# Minibinder design against a YCII-related domain-containing protein

Target, a YCII-related domain-containing protein: MSSEEEAVLSEHFERLKKALADGVLILAGPCLDGEFGIVIFRARSDEEAKEFMENDPAVKQGIMTAELHPFRVSLIENQQSRDFT

Starting minibinder: MSRRRLSARERRIRELAAEILRLMNERPKGGPPPEELFERIAQLIAILTPGEDVAVYFFRPAPGYDRSAAAFA

In silico complex, binder last:
Amino acid sequence: MSSEEEAVLSEHFERLKKALADGVLILAGPCLDGEFGIVIFRARSDEEAKEFMENDPAVKQGIMTAELHPFRVSLIENQQSRDFT
Amino acid sequence: MSRRRLSARERRIRELAAEILRLMNERPKGGPPPEELFERIAQLIAILTPGEDVAVYFFRPAPGYDRSAAAFA
């Protein structure tokens, strides 16, 4: 892999780290088999979500493809379950 | 050293993480992420950030790129 591609990967990772520190990124990580990874993040609109994904340096430079899936939590399990000790 | 029982929340988080990992690793090679994966991610997000709008993107190495997705995280 070229050093240009390695620089893009480094920029990609640093961008995700900053997003995590800023409270935007919830989690990111790859499959251990290397087939794909996920990035879960806060976005207030489909446009904001698309912009965040498309501005990923690895996506912009074409070394990575990505598919966006906006979510809305419509059903939630009981959050009031707590162990009493 | 204190021994601590996992709370119900901690157990649920661990269960969801295990399911997400299983779904990511046991899917047909090269296929799209299974719909169950989206459900488990949504459930995890609901525990971690209840009531907030979130998004997910799935990423793969581009065709012809010979590094694993691990290089991107």

All structures here were modelled, so every effect on binding is a prediction rather than a measurement.

## 1. A8R

Binder Ala8, in the first helix, had no consistent contact with the target. The predicted result for A8R was parity with the parent, here the starting design. Arginine found no lasting partner either, so the position probably lay outside the interface. The edit was not kept.

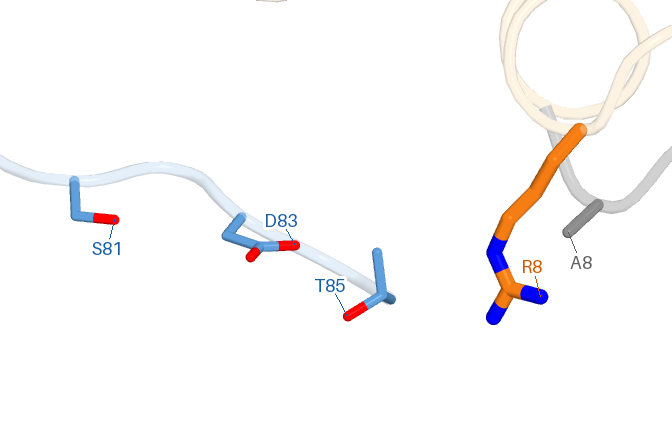
A8R, with the old side chain in gray, the new one in orange and target Ser81, Asp83 and Thr85 in blue. These views use one predicted model apiece and draw its polar contacts as dashes; the text follows the consensus of the predictions, so the two can differ.

## 2. Y57Q

Tyr57, in the binder's strand, paired backbones with target Val39, hydrogen-bonded to Asp56 and packed against Val39, Phe41, Phe52, Met53, Ala66 and Leu68. For Y57Q, predicted affinity held steady. Glutamine kept the backbone bond and still reached target Val39, Met53 and Ala66, suggesting that the ring was dispensable. The parent stayed.

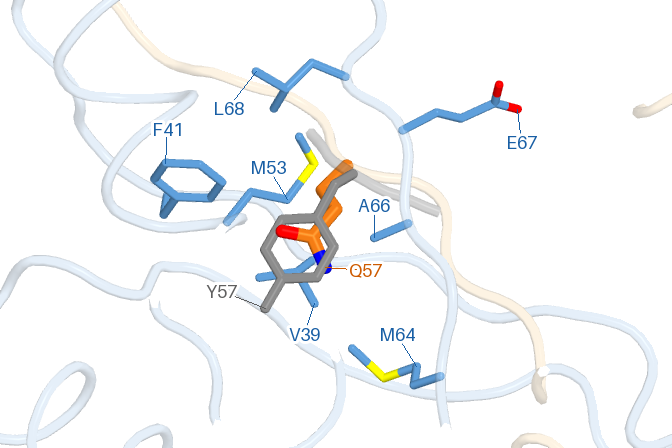
Y57Q with target Val39, Phe41, Met53 and Ala66.

## 3. V54K

Binder Val54, at the start of the strand, made a backbone hydrogen bond with target Phe71. Against V54K, the parent was predicted to remain the better binder. The mutant could not be placed reliably on the target. Valine's branched side chain favors strands, so a flexible, charged lysine may have unsettled the pairing.

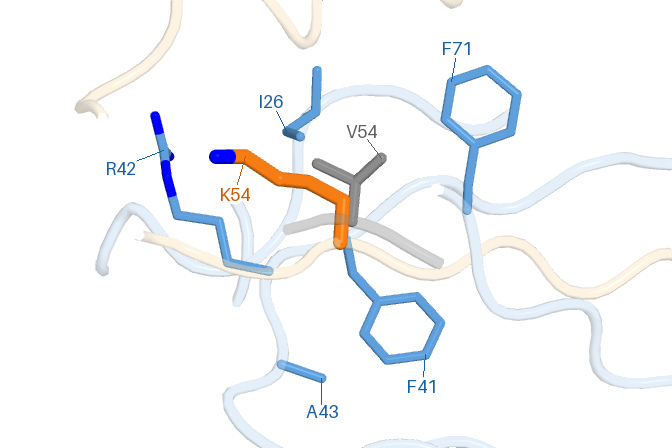
V54K with target Ile26, Arg42 and Phe71.

## 4. T49A

Thr49, in the loop after the binder's second helix, only grazed target Ile26 and Arg42. Introducing T49A gave an improvement in predicted binding, and this mutant became the parent. Alanine made the same faint contacts. Elsewhere, binder Val56 gained target Ile38, while binder Arg27 lost its salt bridge to target Asp33. These changes offered no clear explanation.

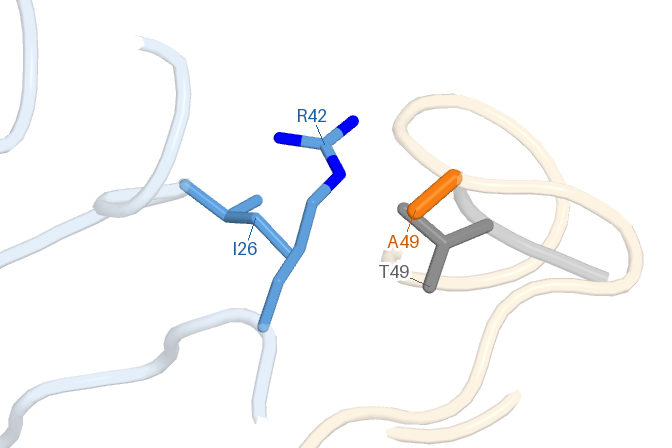
T49A with target Ile26 and Arg42.

## 5. D53Y+V54Y+Y57M+R60K

In and just before the binder's strand, Asp53, Tyr57 and Arg60 made backbone bonds with target Ala43, Val39 and Thr65, respectively, and Val54 lay against target Ile26 and Arg42. The set amounted to a large downgrade in predicted binding and was dropped. No dependable complex emerged. Strand pairing may have suffered, but no single edit could be blamed.

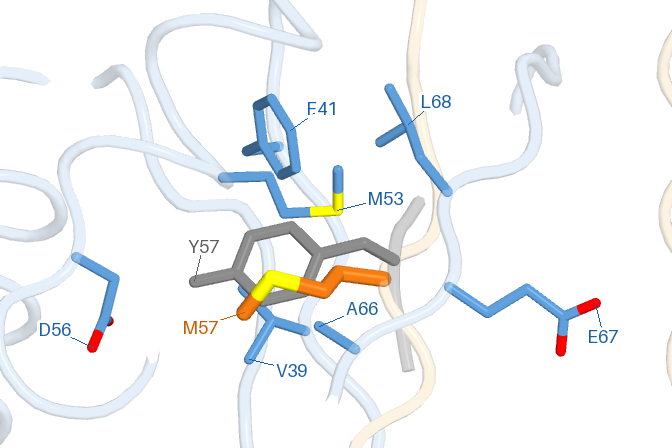
Y57M, one edit of the set, with target Val39, Phe41, Met53 and Asp56.

## 6. R67K

Arg67, in the binder's third helix, formed a salt bridge with target Glu35. The binder bearing R67K was predicted to stick about as well as the parent, which was retained. Lysine kept the charge but had no persistent contact, so the bridge probably contributed little.

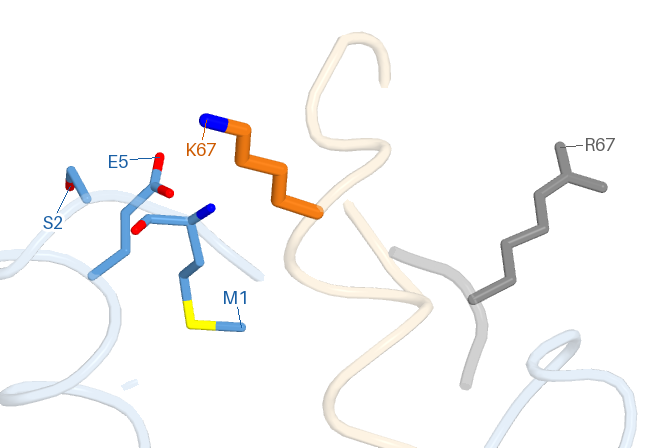
R67K with target Met1, Ser2 and Glu5, the old binder laid onto the new pose.

## 7. L44M+I45L+Y57I+R60Q

In the binder's second helix, Leu44 brushed target Leu27 and Ile40, and Ile45 packed on Ile40 and Leu75. Binder Tyr57 and Arg60 held the strand against target Val39 and Thr65. The computed result was a large loss relative to the parent, with no credible binding pose. Reshaping helix and strand together may have spoiled their fit, though the edits could not be separated.

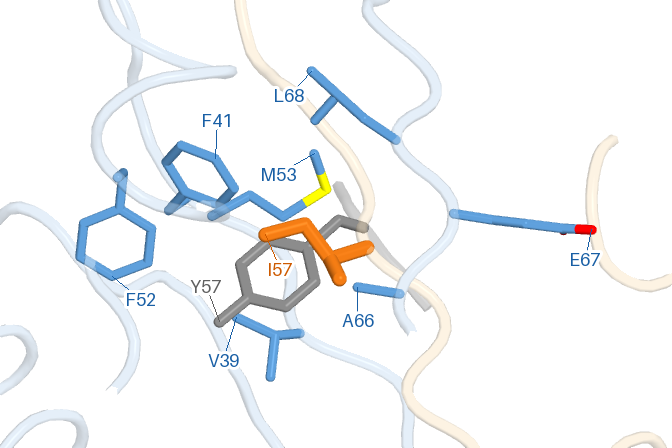
Y57I, one edit of the set, with target Val39, Phe41, Phe52 and Met53.

## 8. R67E

This edit reversed the charge of binder Arg67, the salt-bridge partner of target Glu35. For R67E, predicted affinity was essentially unchanged, and the parent stayed. Glutamate merely skimmed target Asp33 and Gly34. Tolerance of either charge beside this acidic loop again suggested that the bridge mattered little.

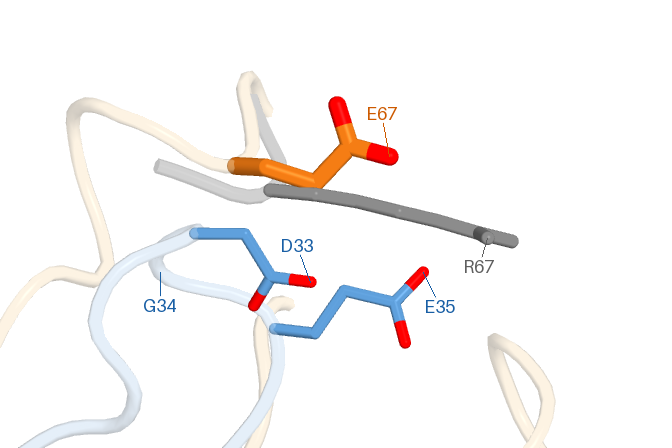
R67E with target Asp33, Gly34 and Glu35.

## 9. L37Y+D53E+R67Q+A71V

Binder Leu37, in the second helix, had no regular contact, and Asp53 paired backbones with target Ala43. In the binder's third helix, Arg67 bridged to target Glu35 and Ala71 grazed Leu9. With these edits, the parent was predicted to be by far the better binder. The mutant's placement was too uncertain to reveal a cause, although earlier tolerance at position 67 made R67Q a less likely one.

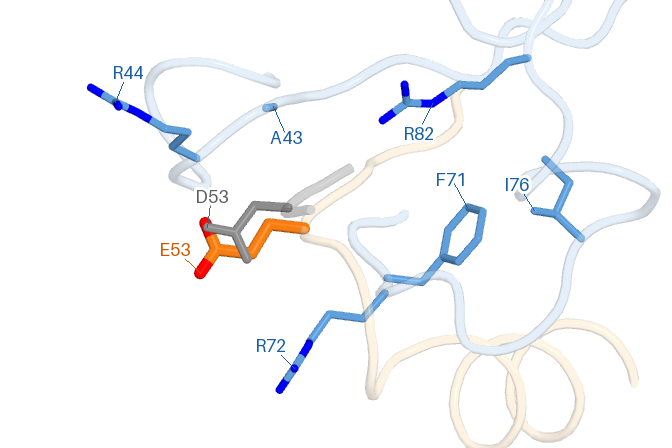
D53E, one edit of the set, with target Ala43, Arg44 and Arg72.

## 10. I13A+L21F+D53P+F72R

In the binder's first helix, Ile13 had no stable contact and Leu21 lightly touched target Gly29, Pro30 and Cys31. Binder Asp53 bonded to the backbone of target Ala43, and binder Phe72 rested on target His12. Introducing the set improved predicted binding, and all its edits were carried forward.

Phe21 packed on target Leu27, Gly29 and Ile38. Pro53 kept the backbone bond and added packing on target Ala43 and Arg44, while Ala13 and Arg72 had no steady partners. Fuller hydrophobic packing and a stiffer approach to the strand may have helped, but this mutant isolated neither.

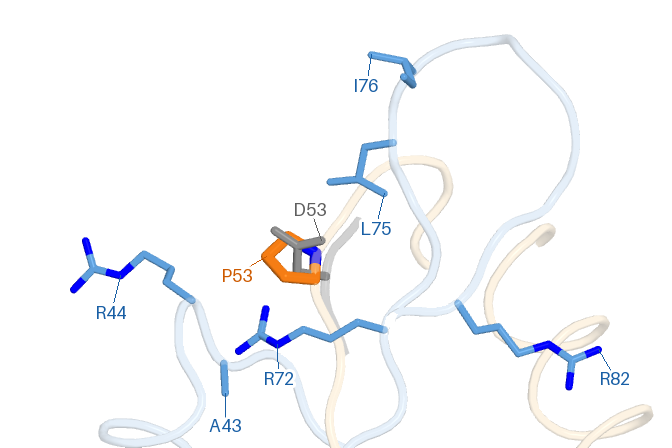
D53P, one edit of the set, with target Ala43, Arg44 and Arg72.

## 11. A69V

Ala69, in the binder's third helix, touched target Met1. A69V counted as an upgrade to predicted binding and became the parent. Valine lay against target Leu9, Ile63 and Met64, so the larger nonpolar side chain probably helped seat the helix on this hydrophobic patch.

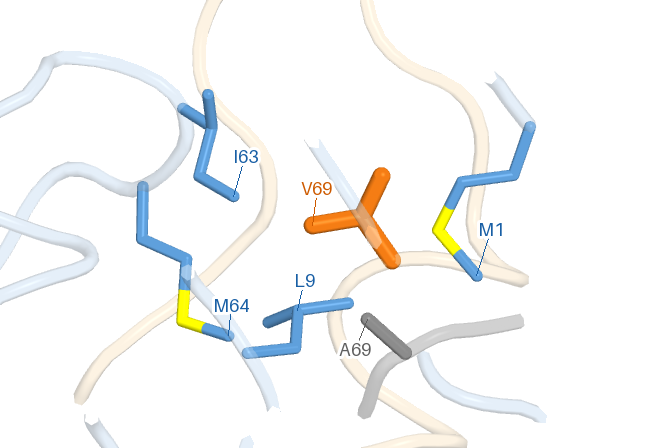
A69V with target Met1, Leu9, Ile63 and Met64, the old binder laid onto the new pose.

## 12. F21M

Binder Phe21 packed against target Leu27, Gly29 and Ile38. The binder bearing F21M was expected to stick less well than the parent and was set aside. Methionine reached target Gly29 and Pro30 but missed Leu27 and Ile38, and neighboring binder Ile20 also lost Leu27. A broad, rigid ring apparently covered this surface better than a flexible chain.

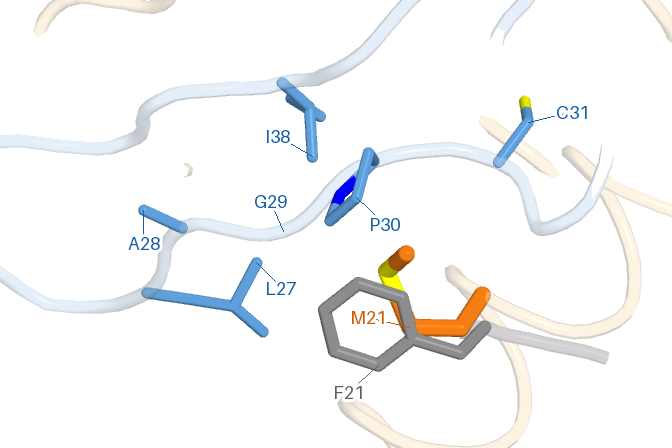
F21M with target Leu27, Gly29, Pro30 and Ile38.

## 13. R67I

Binder Arg67 now lay along target Asp33, Gly34 and Glu35. The predicted result for R67I was a loss relative to the parent. Isoleucine settled on target Leu9 and Met64, while binder Val69 lost Leu9, Ile63 and Met64. Unlike the charged replacements tolerated earlier, a hydrophobic residue may have competed for that patch and shifted the helix.

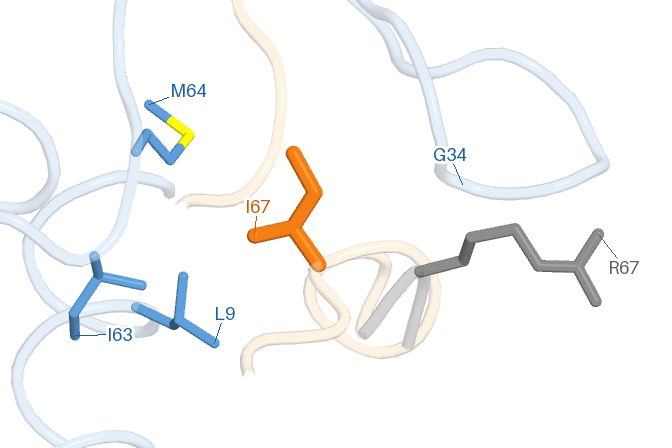
R67I with target Leu9, Gly34, Ile63 and Met64, the old binder laid onto the new pose.

## 14. G30T

Gly30, in the loop after the binder's first helix, was in marginal contact with target Glu35. For G30T, predicted affinity declined, so the parent stayed. Threonine made no lasting contact. The contacts explained little, but the loop may have needed backbone angles that glycine adopts more easily.

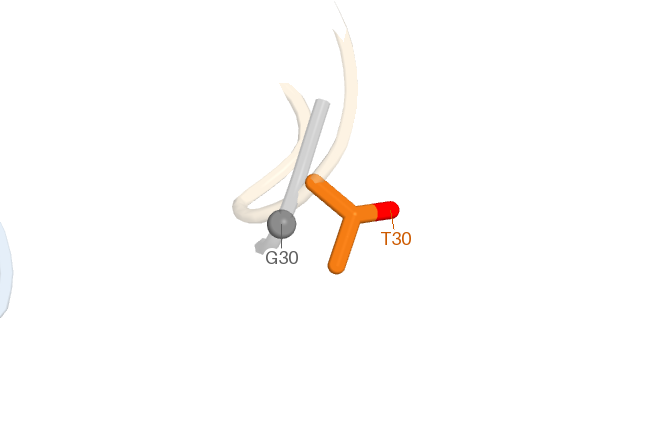
G30T, with no target residue near enough to be drawn.

## 15. A70V

Ala70, in the binder's third helix, sat against target Gly34. With A70V, the parent was predicted to be outperformed, and this mutant replaced it. Valine kept target Gly34 and added Phe36 and Met64. The extra nonpolar packing plausibly outweighed contacts lost elsewhere, including that of binder Val69 with target Leu9.

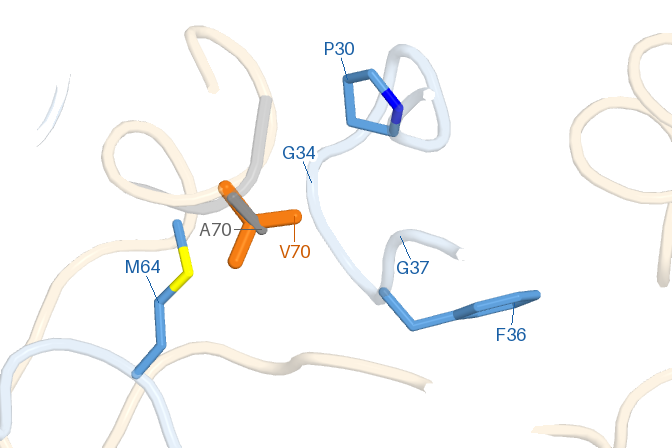
A70V with target Gly34, Phe36 and Met64.

## 16. F59E

Phe59, in the binder's strand, paired backbones with target Gly37 and packed on Gly37, Ile38, Val39 and Met64. Introducing F59E brought a decline in predicted binding, and it was not kept. Glutamate preserved the backbone bond but lost target Ile38 and Val39 and came close to Asp56. Poorer hydrophobic packing and repulsion between like charges probably both contributed.

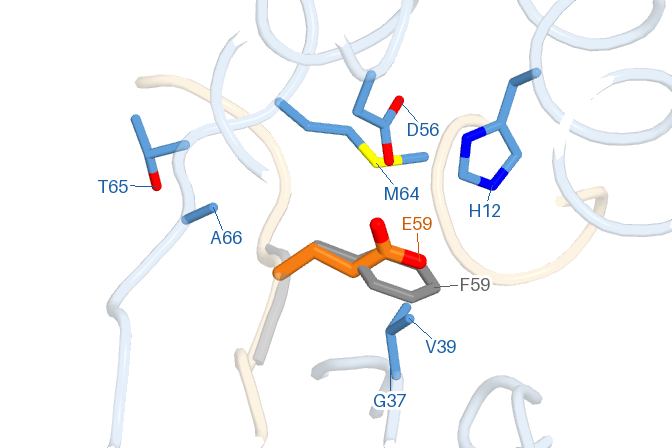
F59E with target Gly37, Val39, Asp56 and Met64.

## 17. R72P

Arg72, at the end of the binder's third helix, leaned on target Met1. R72P was a neutral edit for predicted binding, leaving the parent in place. Proline touched target Phe13 instead, and binder Val69 regained target Leu9 and Ile63 as binder Val70 lost Met64. So near the chain's end, proline probably had little helix to disrupt.

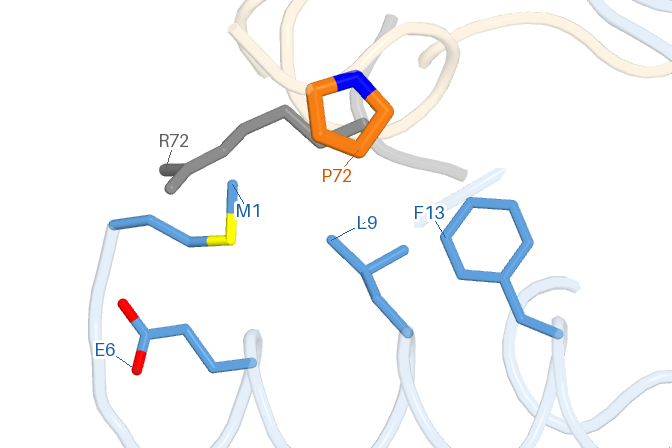
R72P with target Met1, Leu9 and Phe13.

## 18. A42F+F59T+V69Y+R72N

Ala42, in the binder's second helix, touched target Phe71, and binder Phe59 covered target Gly37, Ile38, Val39 and Met64. Binder Val69 skirted the patch around target Leu9, and binder Arg72 met target Met1. The binder bearing this set was predicted to stick worse than the parent.

Phe42 still touched target Phe71, Tyr69 hydrogen-bonded to target Glu5, and Asn72 only grazed target Met1. Thr59 added a hydrogen bond to target Gly37 but lost Ile38 and Val39. That echoed F59E, making the missing ring a plausible but unproven cause.

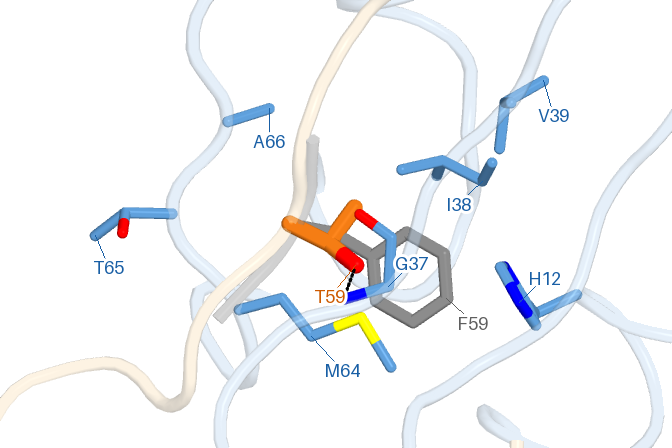
F59T, one edit of the set, with target Gly37, Ile38, Val39 and Met64.

## 19. S68P

Ser68, in the binder's third helix, made only glancing contact with target Met1 and Leu9. The predicted result for S68P was a large loss relative to the parent. Proline still brushed target Met1, while binder Met24 lost target Pro30 and binder Arg27 lost its salt bridge to target Glu35. Lacking a backbone amide hydrogen, proline may have distorted the helix that carries Val69 and Val70.

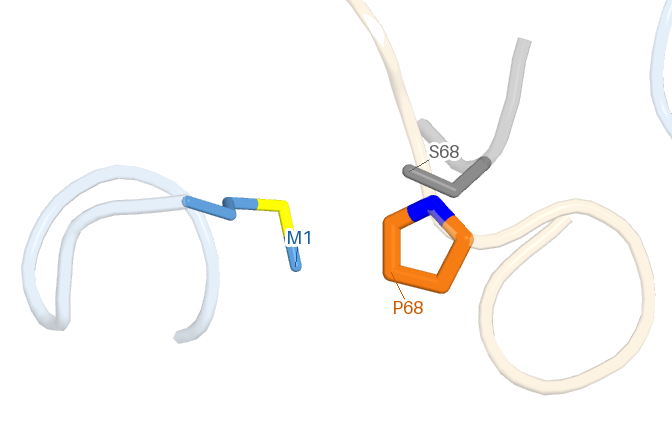
S68P with target Met1.

## The final design

The best design was mutant 15, which carried I13A+L21F+T49A+D53P+A69V+A70V+F72R. It had a confidently modelled interface and was predicted to bind far better than the starting design.

Final sequence: MSRRRLSARERRARELAAEIFRLMNERPKGGPPPEELFERIAQLIAILAPGEPVAVYFFRPAPGYDRSVVARA

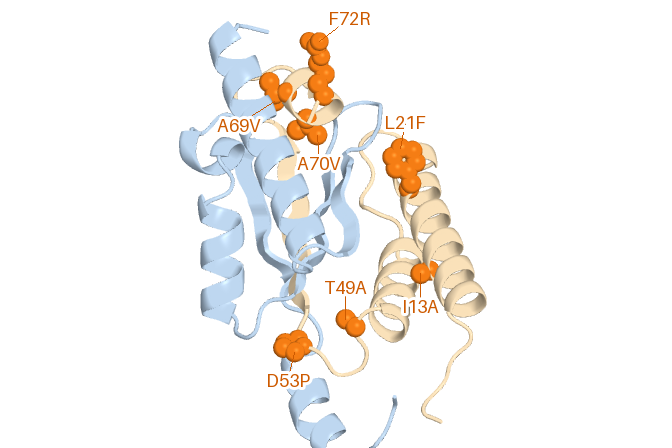
The final complex, with the target pale blue, the binder pale orange and side chains that differ from the start as orange spheres.

## What the target wants

The predictions favored a binder strand, residues 54 to 60, that paired on one side with target Gly37 to Phe41 and on the other with Thr65 to Phe71. Valine suited binder position 54 and phenylalanine position 59, whereas position 57 accepted glutamine as well as tyrosine.

Around the strand, the models favored nonpolar packing: phenylalanine over methionine at binder position 21, near target Leu27, and valine over alanine at 69 and 70, near target Met64. Alanine was preferred to threonine at 49. Binder Met24, Ile41 and Ile45 covered the surface around target Ile38 and Ile40, although none was tested alone. The salt bridge from binder position 67 appeared optional.

The predictions argued against lysine at binder position 54, glutamate at 59, isoleucine at 67, threonine in place of Gly30 and proline at 68.